# A nanobody against the helical face of a phBC6A51-type homeodomain protein

The surface this nanobody covers is mostly helical, with exposed leucines among polar and charged side chains. It belongs to a homeodomain phBC6A51-type domain-containing protein from Bacillota. The structures and binding effects described here, however plausible, are computed and have not been measured.

Target sequence: MTRNNKELIALNLLTYPTSKEAAEKSGVSITTIYRLKKDKDFQEILQKVKNSIFQETMQKAQGYCLESLEVLREVAKDKSATDSSRVSAARAILELGIALYENENIIRRLDEMERRLTGD

Starting nanobody: QVQLQESGGGLVQAGGSLRLSCAVSGITFSDAILYWYRQAPGKQRELVAIITKNGYTAYADSAKGRFTISRDNTKNTVYLQMDNLKPEDTAVYYCNAYYAGVDYWGQGTQVTVSS

Residues are numbered sequentially along each chain, without an antibody numbering scheme. Every mutation is in the binder, and each mutant is compared with the baseline, the best design up to that point.

## CDR2 over the target's L11

T52K puts a lysine in place of a threonine that rests against the target's L11. The mutation is predicted to weaken binding, and the mutant has no reliable pose. A long, charged side chain probably fits poorly beside this leucine.

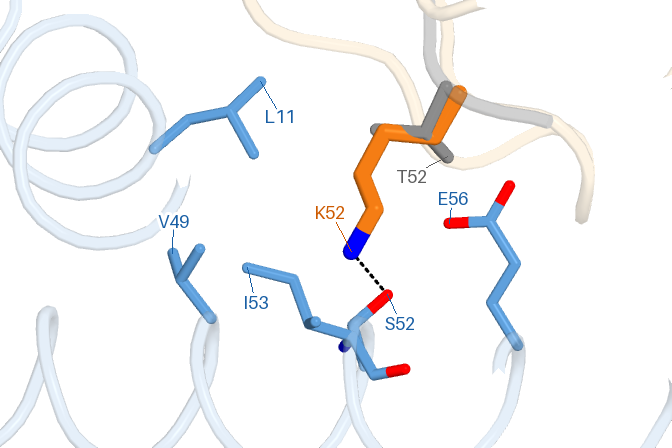
T52K beside the target's L11, S52, I53 and E56, with the old side chain in gray, the new one in orange and target residues in blue. Here and below, any dashes link polar atoms that lie close in one sampled model; a bond that most other predictions lack is treated as absent in the text.

Y56L replaces a tyrosine lying across the target's L11, V49 and S52. Predicted binding drops, again without a dependable pose. The starting design may rely on the ring's broad surface, though that need not hold in other backgrounds.

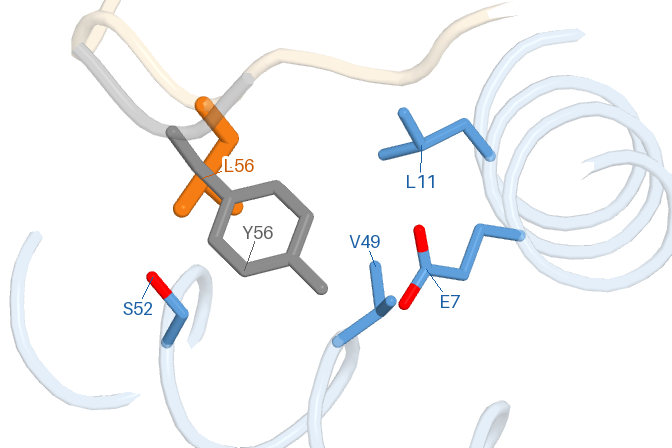
Y56L with the target's E7, L11, V49 and S52.

## CDR3 near the target's Y16 and K25

The next mutant combines K53R, at a lysine that only grazes the target's K60, with Y98W, at a tyrosine packed against the target's T15 and Y16. Against the baseline, the pair confers diminished predicted binding. No convincing pose emerges, and the loss cannot be assigned to either mutation.

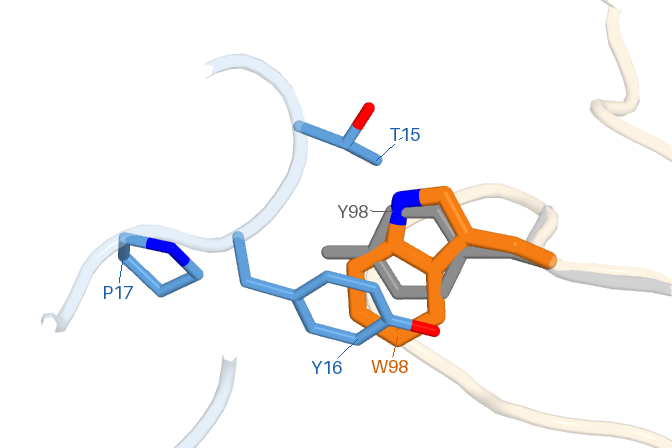
Y98W laid onto the baseline pose, with the target's T15, Y16 and P17.

Y98R changes that same tyrosine alone, exchanging the ring on the target's T15 and Y16 for a flexible, positive side chain. It strengthens modelled binding and enters the baseline. R98 still packs against the target's Y16 and forms a salt bridge with E21, which likely outweighs the nearby positive charge of K25.

The pose also shifts. The binder's Y35 gains a hydrogen bond to the target's Y16, and A58 settles against L8 and L11. The binder's Y37 stops packing on K25, Y56 leaves V49, and D61 loses its hydrogen bond to T2.

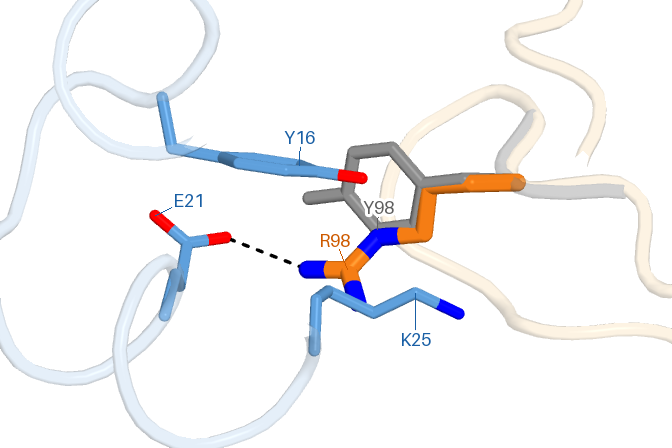
Y98R with the target's Y16, E21 and K25, the old binder laid onto the new pose.

D103E lengthens an aspartate that lies against the target's K25 and forms a salt bridge with it. Predicted binding falls sharply, and no pose can be trusted. Since the charge is unchanged, the likely problem is geometry: an extra methylene may carry the carboxylate out of position.

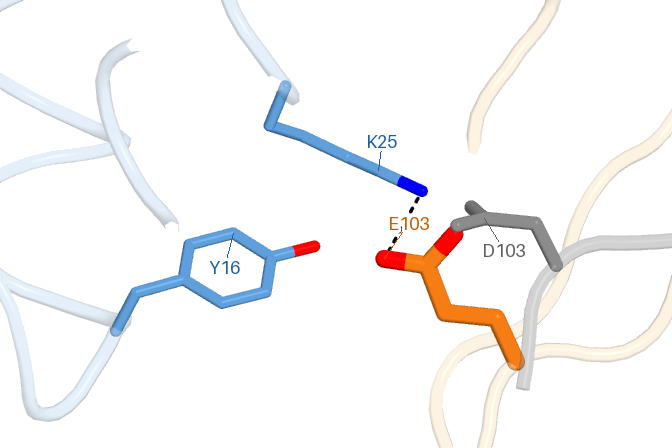
D103E with the target's Y16 and K25.

## Binder positions 56 and 98, at opposite ends of the site

Y56F comes with Y59V. In the current pose, the binder's Y56 packs on the target's L11, S52, I53 and E56 and hydrogen-bonds to the backbone of S52 and I53, while Y59 hardly reaches L8. The pair confers improved predicted binding, and both mutations are kept.

F56 retains the packing without the hydrogen bonds, and V59 remains marginal. The hydroxyl therefore seems dispensable, although the gain cannot be credited to either mutation alone.

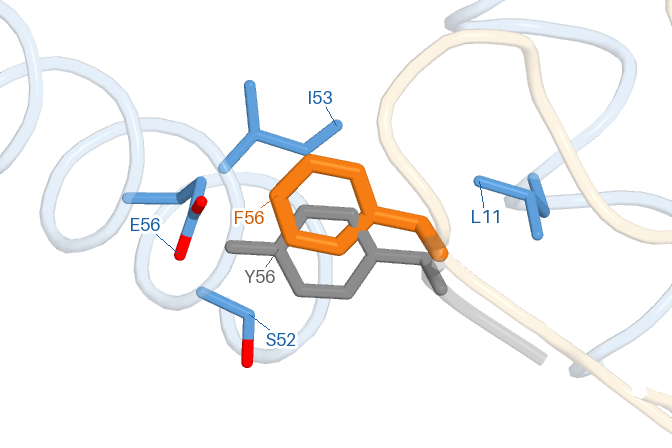
Y56F with the target's L11, S52, I53 and E56.

R98T shortens the arginine that rests on the target's Y16 and pairs with E21, close to K25. It is expected to weaken binding. T98 packs against the target's Y16 and K25 and hydrogen-bonds to K25, but the salt bridge is gone. Reaching the glutamate appears to be worth more than relieving the repulsion from the lysine.

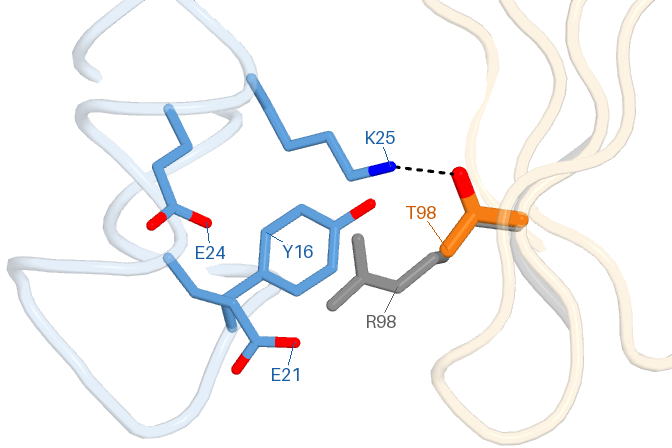
R98T with the target's Y16, E21, E24 and K25.

F56Y restores the hydroxyl to the ring on the target's L11, S52, I53 and E56, while R98E reverses the charge facing E21. Computed binding drops steeply, leaving no credible pose. Repulsion between the binder's E98 and the target's E21 is a plausible cause, but this mutant does not isolate it.

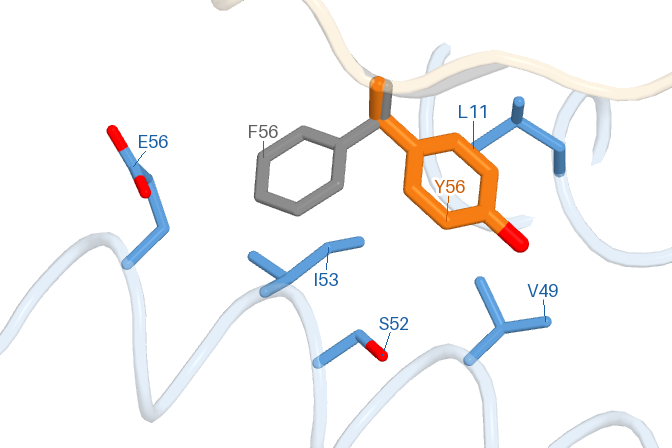
F56Y laid onto the baseline pose, with the target's L11, V49, S52, I53 and E56.

## CDR1 at the target's T15 and CDR2 around L11

I33T makes a polar residue of an isoleucine packed on the target's T15 and Y16. It is paired with F56Y, at the ring covering L11, S52, I53 and E56. Relative to the baseline, predicted binding is diminished.

T33 only brushes its former partners. Y56 hydrogen-bonds to the target's E56 and the backbone of I53 but no longer packs on S52, and the binder's I50 picks up L8. The added hydrogen bonds apparently do not offset the cost, which could come from either mutation.

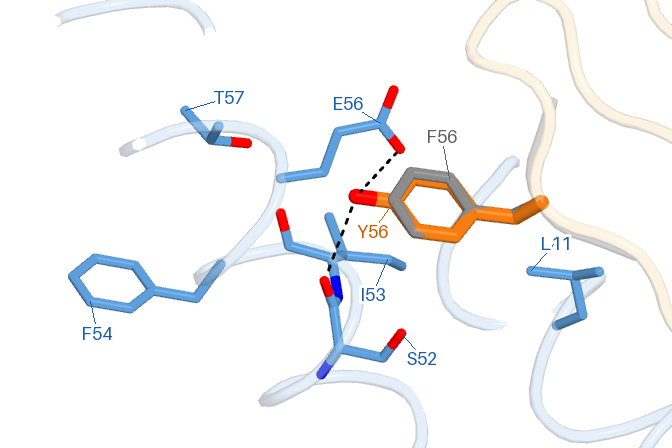
F56Y with the target's L11, S52, I53, F54, E56 and T57.

I33V trims the same isoleucine on the target's T15 and Y16, and F56L replaces the ring over L11, S52, I53 and E56. Together they leave predicted binding about where it is, so the baseline stands.

V33 makes little contact, L56 keeps all its partners but the target's E56, and the binder's D61 gains a hydrogen bond to the backbone of N5. Leucine at 56 is tolerated here, unlike in the starting design, perhaps because the pose and other residues have changed.

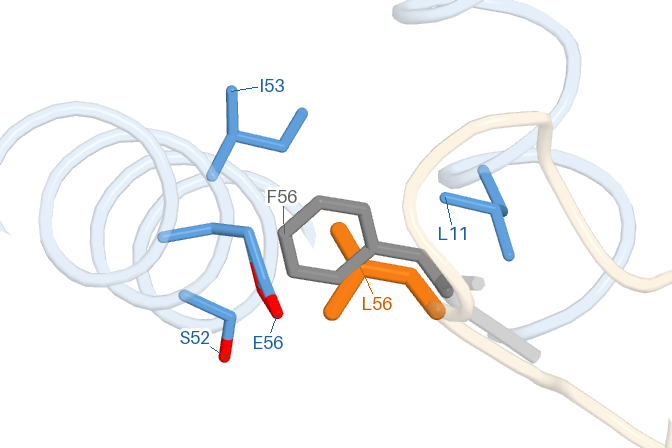
F56L with the target's L11, S52, I53 and E56.

I33V, again at the contact with the target's T15 and Y16, now accompanies I50M, at an isoleucine that packs only on L11. Predicted binding rises, and both mutations join the baseline.

M50 spreads across the target's L8, L11 and N12, V33 scarcely touches T15 and Y16, and the binder's R98 adds a salt bridge to E24. The longer, unbranched methionine plausibly fills the space along the helix better, though it is never tested alone.

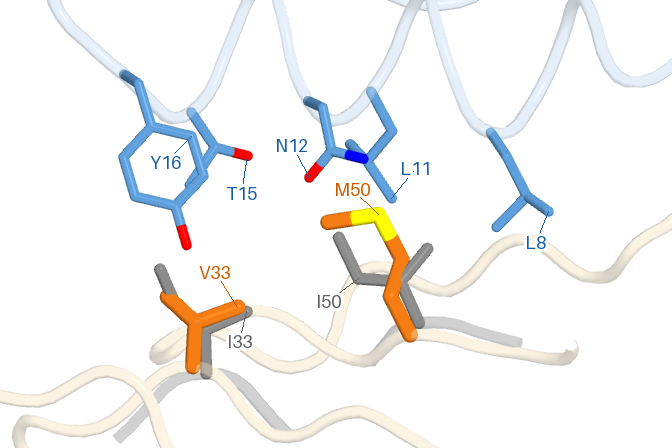
I50M and I33V with the target's L8, L11, N12, T15 and Y16.

## Contacts with the target's L11 and K25

T52G removes the threonine side chain from the target's L11, and N96D puts a charge on an asparagine that hydrogen-bonds to K25. The pair confers weaker modelled binding than the baseline.

D96 forms a salt bridge with the target's K25, the binder's Y37 gains a hydrogen bond to that lysine, and F56 regains packing on S52. G52, however, has no lasting contact. Lost packing or a looser CDR2 may outweigh the gains, or a second acid beside the binder's D103 may itself be costly.

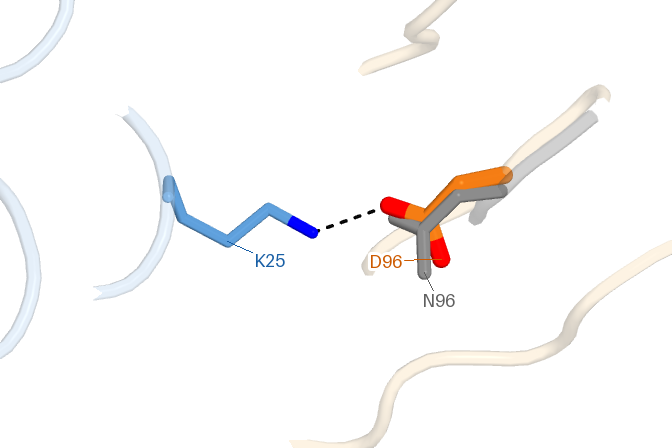
N96D with the target's K25.

F56A strips away the ring that, in this baseline, covers the target's L11, I53 and E56. Predicted binding is essentially unchanged, and F56 stays. A56 touches only L11, and the binder's D103 loses its packing on K25. The ring's wider contacts seem to contribute little in this background.

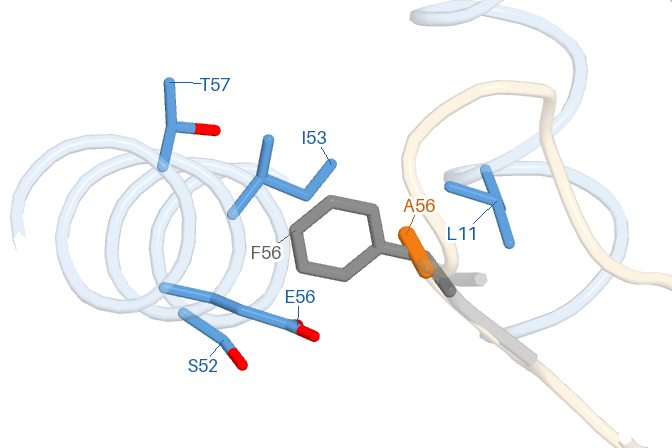
F56A with the target's L11, S52, I53, E56 and T57.

M50L branches the side chain spanning the target's L8, L11 and N12. With it, D103W replaces the aspartate that pairs with K25 and sits near the like-charged E24. Expected binding plunges, and the mutant finds no reliable pose. Trading the salt bridge for a bulky ring is a likely cause, given the result for D103E, but M50L may contribute.

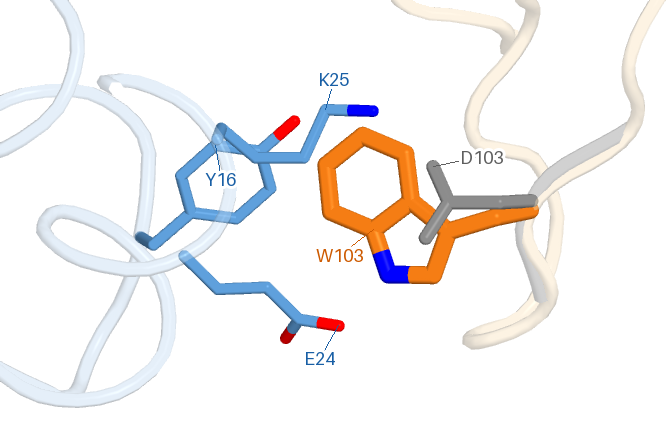
D103W laid onto the baseline pose, with the target's Y16, E24 and K25.

## Along the target's first helix

Y35G deletes a tyrosine side chain that hydrogen-bonds to the target's N12 and Y16 and packs against K25. It confers greatly diminished predicted binding.

G35 makes no steady contact. The binder's V33 moves against the target's T15, but R98 loses its salt bridge to E24 and D103 its packing on K25. The tyrosine probably both anchors the middle of the interface and helps position the CDR3 contacts.

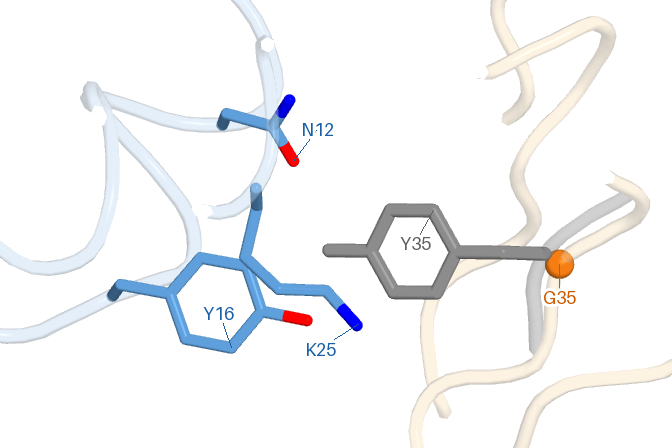
Y35G with the target's N12, Y16 and K25.

T57D adds a charge at a binder threonine that just skims the target's L11. It leaves computed binding about the same and is not kept. D57 is equally peripheral, which probably explains the tolerance. Elsewhere, the binder's F56 gains packing on the target's S52, and R98 loses its salt bridge to E24.

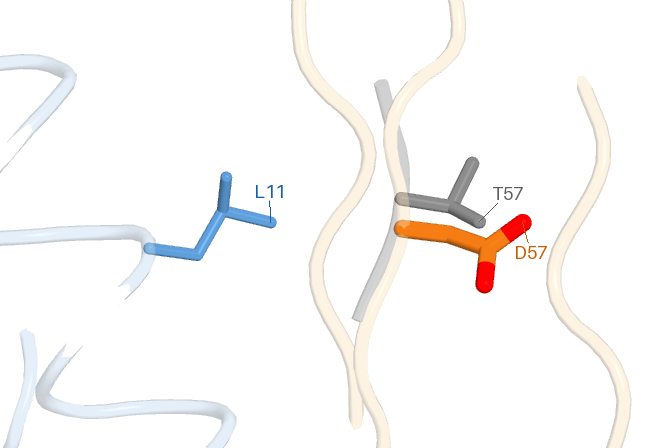
T57D with the target's L11.

M50F puts a ring where methionine meets the target's L8, L11 and N12, and R98H replaces the arginine that rests on Y16 and bridges to E21 and E24. Predicted binding drops heavily.

F50 keeps the same partners, whereas H98 retains only the target's Y16. The binder's D103 moves away from E24 and stops packing on K25. A short, mostly neutral histidine cannot replace the salt bridges, which fits the result for R98T, though the rigid F50 may also carry a cost.

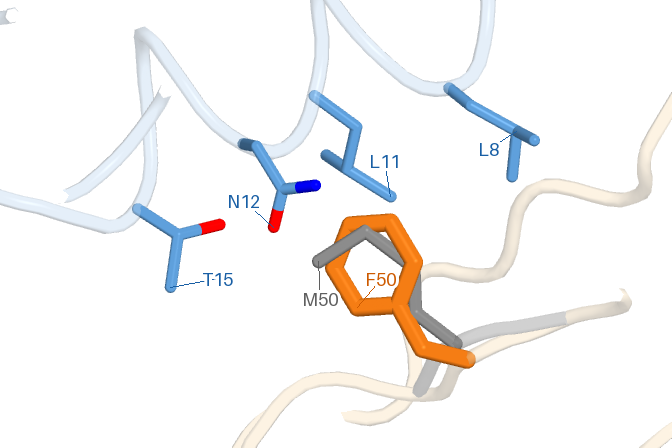
M50F with the target's L8, L11, N12 and T15.

## What the target wants from a binder

The best design carries I33V, I50M, Y56F, Y59V and Y98R. It is predicted to bind far better than the starting nanobody, with moderate confidence in the modelled interface.

Final nanobody: QVQLQESGGGLVQAGGSLRLSCAVSGITFSDAVLYWYRQAPGKQRELVAMITKNGFTAVADSAKGRFTISRDNTKNTVYLQMDNLKPEDTAVYYCNARYAGVDYWGQGTQVTVSS

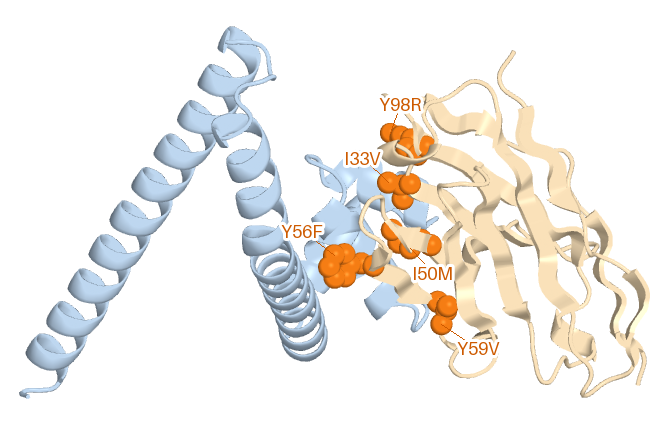
The final complex, with the target in pale blue, the binder in pale orange and the side chains that differ from the start as orange spheres.

The predictions favor a hydrophobic cover over the target's L8 and L11, supplied by the binder's L47, M50, T52, F56 and A58. Flexible methionine at 50 and compact threonine at 52 belong to the best combination. Position 56 is more forgiving, accepting leucine or alanine in later backgrounds, and position 57 tolerates an acid.

On the polar side, the predictions favor tyrosine at binder position 35 to link the target's N12, Y16 and K25, and arginine at 98 to reach E21 and E24. The target's K25 is best met by a short aspartate at 103, supported by hydrogen bonds from the binder's N96 and Y37.

The changes to avoid, according to the predictions, are removing Y35, lengthening D103, giving up the long positive side chain at 98 and placing lysine at 52. Added hydrogen bonds or salt bridges do not guarantee better predicted binding, particularly when the same mutant gives up packing elsewhere.